Researcher: A helical tyrosine, with a phenylalanine nearby, marks this site on bacterial S-adenosylmethionine decarboxylase proenzyme.

The target sequence is: MGKTQKNVGRHIVADLWGCNSEYLDDVSIVQEFMNNAARAANATVLNSVFHTFLPHGVSGAVIIAESHLAIHTWSELCLASIDIYTCGDKADPWKAFNYLKDAFQSKKHTVTELKRGIFEADENFDLQKNYKEQISG

The starting nanobody is: QVQLQESGGGLVQPGGSLRLSCAASGFTFSKYQMYWVRQAPEKGLEWVSTIIPKGDITYYKDSVKGRFTVSRDNAKNTLYLQMNSLKPEDAAQYYCATILPGKRGKKYRGQGTQVTVSS

How do they meet?

Modeller: The structures and the effect of every mutation are computed, not measured. Numbering runs sequentially along each chain, without an antibody scheme. That tyrosine is target Y99, which touches binder T50 and Y59, and the phenylalanine is target F33, which touches binder Q33. The binder's CDR3 reaches a stretch containing the acidic target residues D26 and E32.

Researcher: What happens with binder mutations Y35Q/G102Y, in CDR1 and CDR3?

Modeller: The candidate comes out far behind the start in the prediction. Binder Y35 originally grazes target E32, F33, N36 and Y99, while the backbone of binder G102 hydrogen-bonds to target D26. The mutant cannot be placed reliably, so losing one ring or adding the other could be responsible.

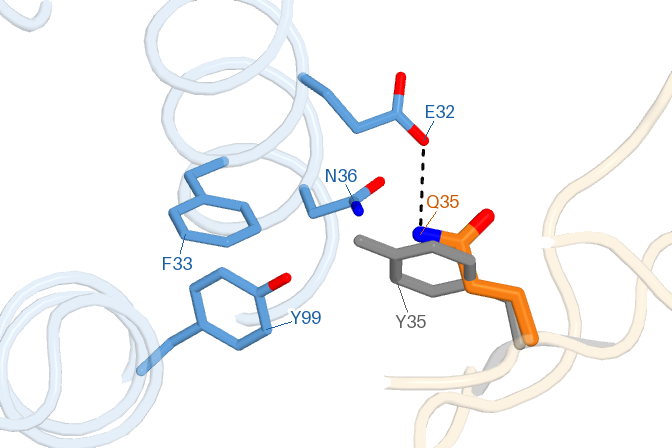
Binder Y35Q is shown with the old side chain gray, the new one orange, and target E32, F33, N36 and Y99 blue. The close-ups each come from a single predicted structure, whose polar contacts are dashed; a bond that most other predictions lack is treated as absent in the text.

Researcher: And Y35W/R104Y, in the same loops?

Modeller: The pair is predicted to be very harmful. Binder R104 only brushes target D26, V27 and S28, and binder Y35 also touches lightly. Tryptophan may need more room than tyrosine, but no dependable complex emerges to show that.

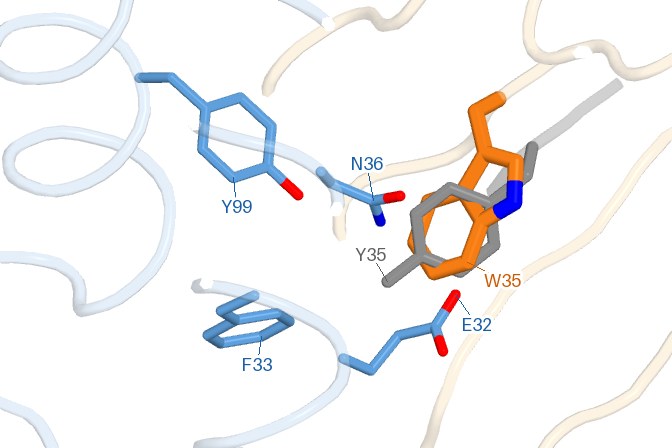
Binder Y35W appears beside target E32, F33, N36 and Y99.

Researcher: How does I99V/K107R, within CDR3, fare?

Modeller: It is a much poorer predicted binder. In the start, binder I99 rests against target S28, I29 and E32, and binder K107 forms a salt bridge with that glutamate. The new contacts are uncertain. Both mutations preserve chemical character, which suggests that shape matters here.

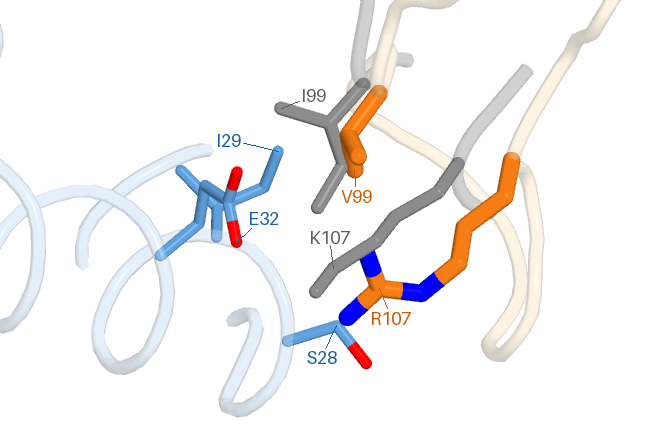
Binder I99V/K107R is drawn with target S28, I29 and E32.

Researcher: What about Q33L/R104N, in CDR1 and CDR3?

Modeller: It comes out far ahead in the prediction and becomes the best design so far, carrying both mutations forward. Binder L33 keeps the contact with target F33 and adds target A103, nonpolar partners that plausibly suit leucine. Binder N104 skims only target D26, and binder Y32 now leans on target Y23. Neither mutation can be credited alone.

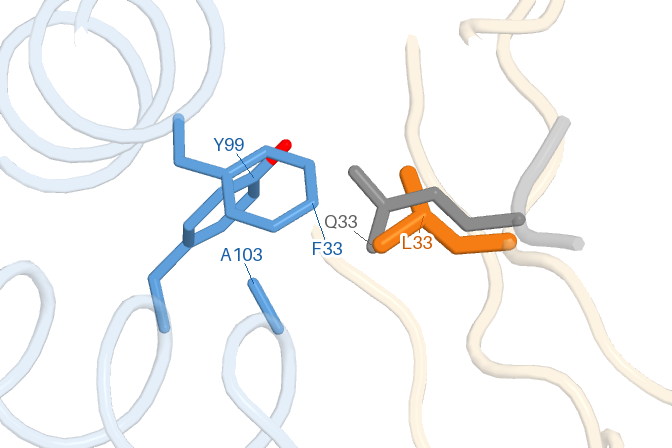
Binder Q33L is shown among target F33, Y99 and A103.

Researcher: On that background, what does I52H/Y59F do in CDR2?

Modeller: The predicted effect is strongly negative. Binder Y59 lies against target A40 and Y99, and hydrogen-bonds to target D102 and the backbone of target N98 and Y99. Phenylalanine lacks the hydroxyl for such bonds. That is a plausible cause, but the new arrangement is unresolved, and binder I52, which grazes target D102, changes too.

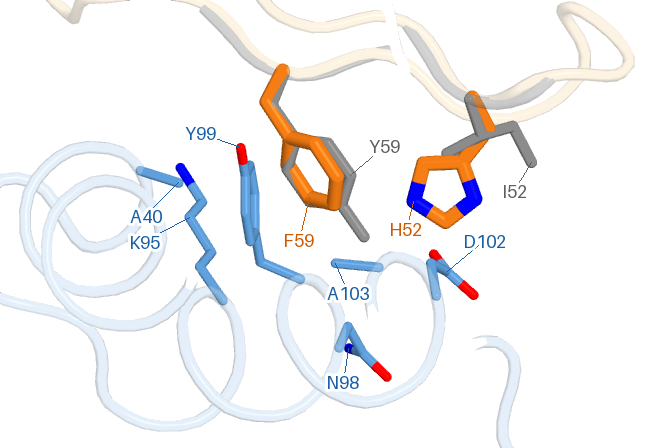
Binder I52H/Y59F is overlaid on the earlier pose with target A40, K95, N98, Y99, D102 and A103.

Researcher: And Y32L/Y59T, across CDR1 and CDR2?

Modeller: This candidate is a far poorer predicted binder than the best design so far. It removes the binder ring touching target Y23 and the one touching target A40 and Y99. Threonine has a hydroxyl but is probably too short to stand in for binder Y59, though its placement is uncertain.

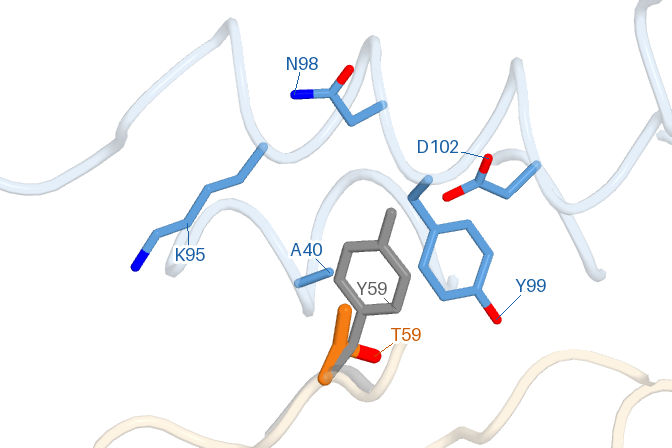
Binder Y59T is overlaid on the earlier pose beside target A40, K95, N98, Y99 and D102.

Researcher: What comes of Y35K/G102Y?

Modeller: It is predicted to be very harmful, with no trustworthy placement. A flexible, charged lysine replaces the binder ring near target F33 and Y99, and a bulky tyrosine replaces the glycine now just brushing target D26. Any attraction between lysine and target E32 seems insufficient to compensate.

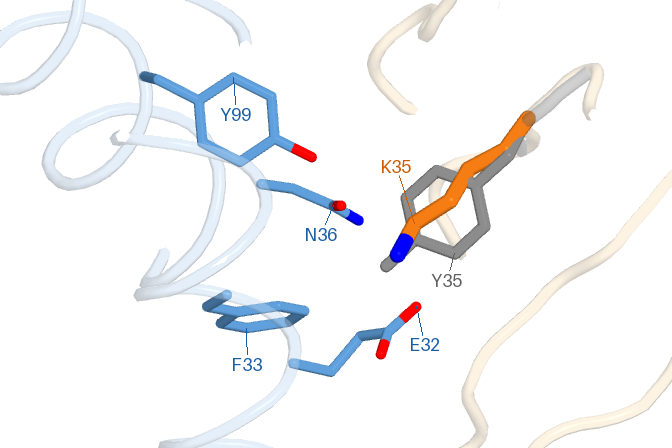
Binder Y35K is laid onto the earlier pose with target E32, F33, N36 and Y99.

Researcher: How about N104L/G105H, neighbours in CDR3?

Modeller: That candidate comes out behind in the prediction. Binder N104 loses its light touch on target D26, and the backbone hydrogen bond from binder G105 to that aspartate disappears. Neither replacement keeps a consistent contact, and binder Y32 leaves target Y23. Glycine may permit a turn that presents the backbone to the aspartate.

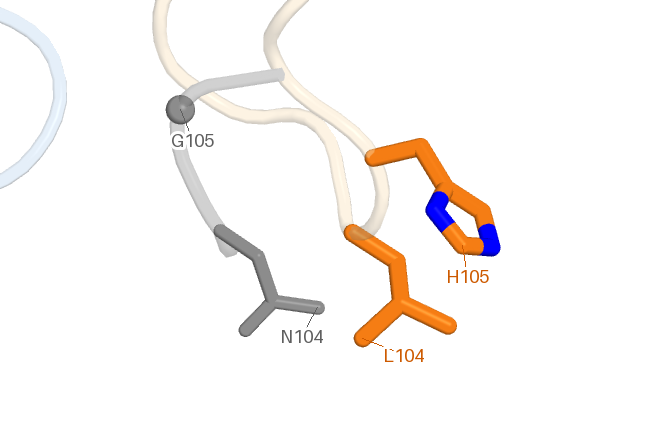
Binder N104L/G105H is shown with the old binder laid onto the new pose and no target residue near enough to draw.

Researcher: What does Y59L/G102A give, in CDR2 and CDR3?

Modeller: A much poorer predicted binder, whose position on the target is unclear. Leucine is hydrophobic but cannot reproduce the tyrosine's hydrogen bonds to target N98, Y99 and D102. The alanine may also restrict the binder loop near target D26.

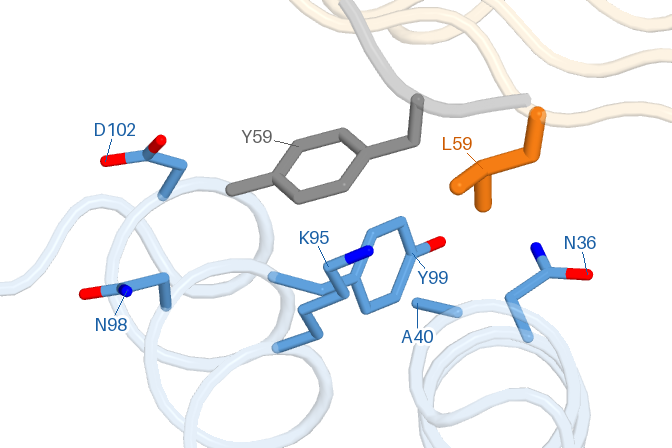
Binder Y59L appears with target N36, A40, K95, N98, Y99 and D102.

Researcher: And that leucine with a CDR1 mutation, Y35H/Y59L?

Modeller: The predicted effect is strongly negative. The binder again loses the hydroxyl facing target N98, Y99 and D102, while a smaller, more polar ring replaces the tyrosine near target F33. No convincing complex forms, and either change could matter.

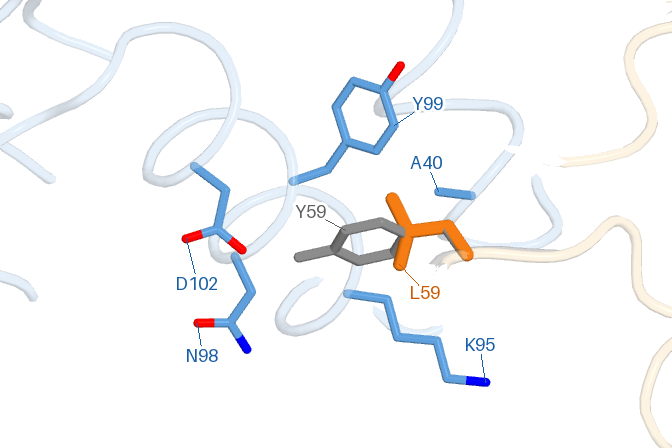
Binder Y59L is superposed on the earlier pose with target A40, K95, N98, Y99 and D102.

Researcher: What happens with I57F/G105A, in CDR2 and CDR3?

Modeller: It falls far behind in the prediction. Beforehand, binder I57 lightly touches target D102, and binder G105 bonds through its backbone to target D26. Both replacements add bulk, and even a methyl group could disturb a glycine turn, but the resulting geometry is too uncertain to confirm that.

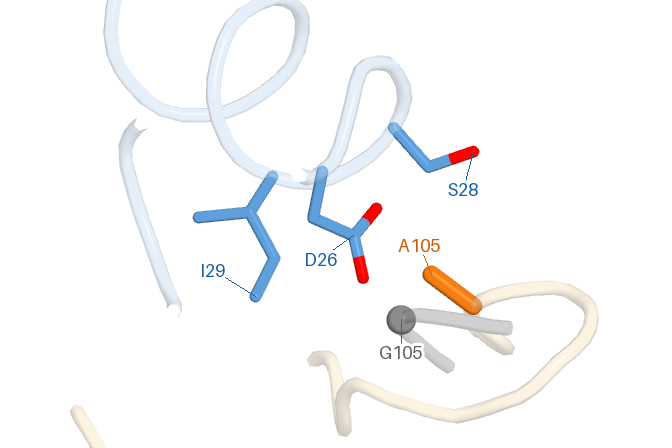
Binder G105A is drawn beside target D26, S28 and I29.

Researcher: What about L33Q/I52M, in CDR1 and CDR2?

Modeller: It is a far better predicted binder and becomes the best design so far, with Q33 restored, M52 added and N104 retained. Where isoleucine only grazes target D102, methionine settles against target D102 and A103, perhaps because it is longer and unbranched. Binder Q33 keeps target F33 but gives up target A103. Binder P101 gains target E22, while binder Y32 loses target Y23. The two mutations' contributions cannot be separated.

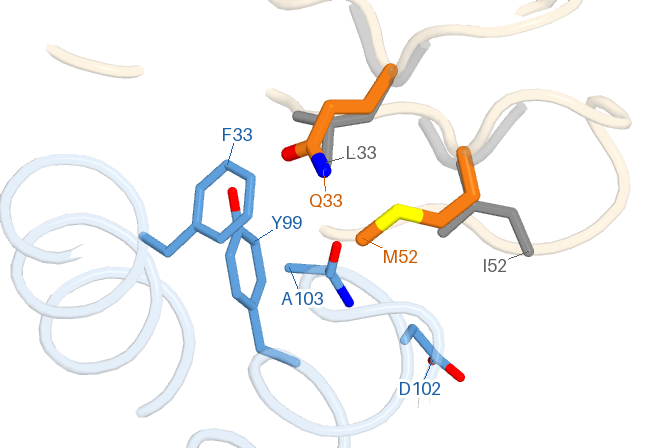
Binder L33Q/I52M is shown with target F33, Y99, D102 and A103.

Researcher: From there, how does M52Y/G105R fare?

Modeller: The pair is predicted to be very harmful, leaving no clear docking arrangement. A rigid ring may not fit where methionine meets target D102 and A103. Arginine could in principle pair with target D26, but the existing bond uses the backbone of binder G105, which a large side chain might displace.

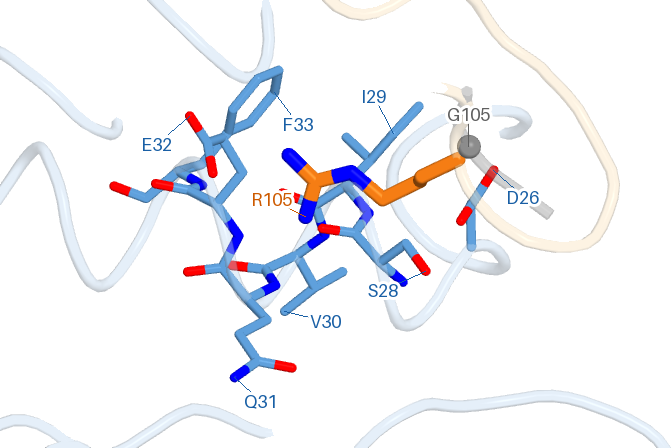
Binder G105R is overlaid on the earlier pose near target D26 and S28 through F33.

Researcher: And Y59L/G105V?

Modeller: It comes out far behind the best design so far in the prediction. Binder Y59 lies against target A40, N98 and Y99 with its hydrogen bonds intact, and binder G105 still bonds to target D26. Two aliphatic replacements may undo both polar attachments, though where they would sit is unresolved.

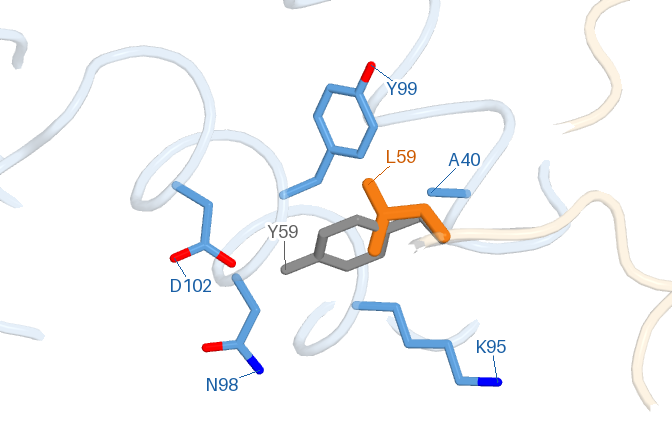
Binder Y59L is laid onto the earlier pose among target A40, K95, N98, Y99 and D102.

Researcher: What does K31H/Y35F do within CDR1?

Modeller: Its predicted effect is strongly negative, and the binder has no reliable placement. Binder K31 only skims target Y23 and Q105, and binder Y35 skims target E32, F33, N36 and Y99. Such faint contacts do not explain so large a drop. The lysine's charge or the tyrosine's hydroxyl might contribute.

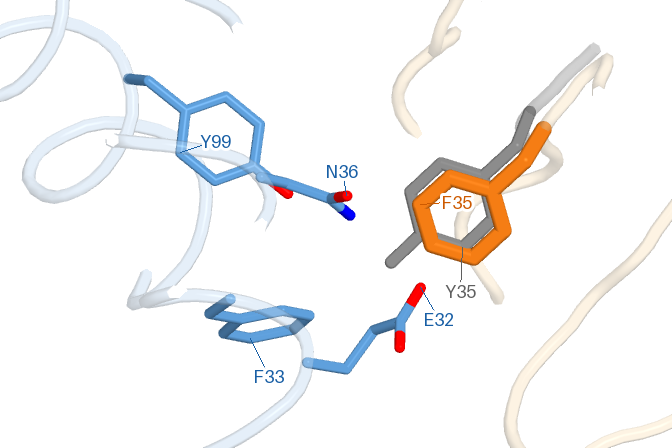
Binder Y35F appears next to target E32, F33, N36 and Y99.

Researcher: How about I99P/K107D, in CDR3?

Modeller: This candidate is a much poorer predicted binder. The salt bridge from binder K107 to target E32 gives way to two neighbouring negative charges, which probably repel. Binder P99 touches target F33 in place of the isoleucine's partners, target S28, I29 and E32. Binder G105 also loses its bond to target D26, suggesting that the loop shifts.

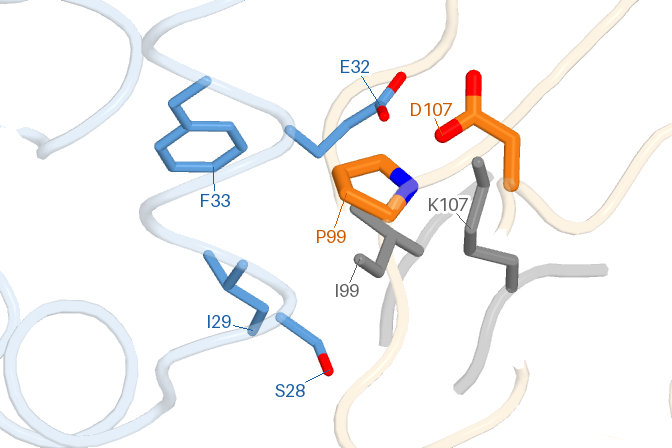
Binder I99P/K107D is drawn with target S28, I29, E32 and F33.

Researcher: Which design is best overall?

Modeller: The one carrying I52M/R104N relative to the start, since binder position 33 returns to glutamine. It is a far better predicted binder than the starting nanobody, and its interface is modelled with confidence.

Its sequence is: QVQLQESGGGLVQPGGSLRLSCAASGFTFSKYQMYWVRQAPEKGLEWVSTIMPKGDITYYKDSVKGRFTVSRDNAKNTLYLQMNSLKPEDAAQYYCATILPGKNGKKYRGQGTQVTVSS

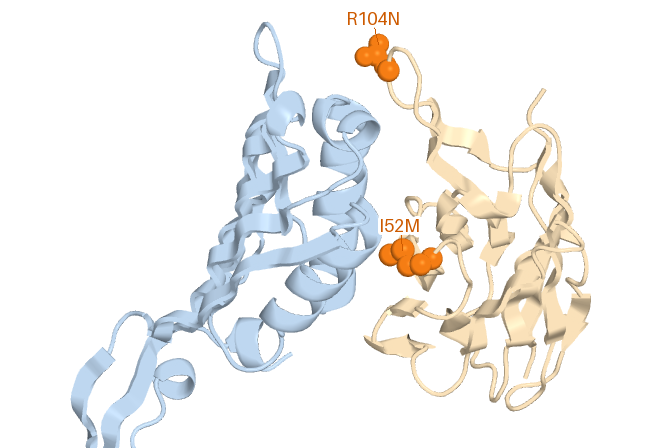
The whole complex shows the target in pale blue and the binder in pale orange, with the I52M/R104N side chains as orange spheres.

Researcher: What does this target want from a binder?

Modeller: Around target Y99, the predictions favor close packing combined with hydrogen bonds. Binder T50 supplies both, and binder Y59 offers a ring with a hydroxyl that reaches the helix backbone and target D102. The favored design has a flexible, nonpolar methionine at binder position 52 against target D102 and A103, while either glutamine or leucine at binder position 33 can meet target F33. The framework participates too, with binder W47 on target N36, R39 and A40, and binder D62 bonding to target N42, although neither is varied.

Along the acidic stretch, the predictions favor lysine at binder position 107 opposite target E32, nonpolar I99 and P101 of the binder against target I29, and glycine at binder position 105 for its backbone bond to target D26. Binder N104 is present in both improved designs, though its contacts do not show why.

The predictions argue against an acid facing target E32, against side chains at binder G102 or G105, and against replacing binder Y59 or Y35, however lightly the latter touches. Every candidate making those changes falls behind, but each carries two mutations, so the case against any single one remains an inference.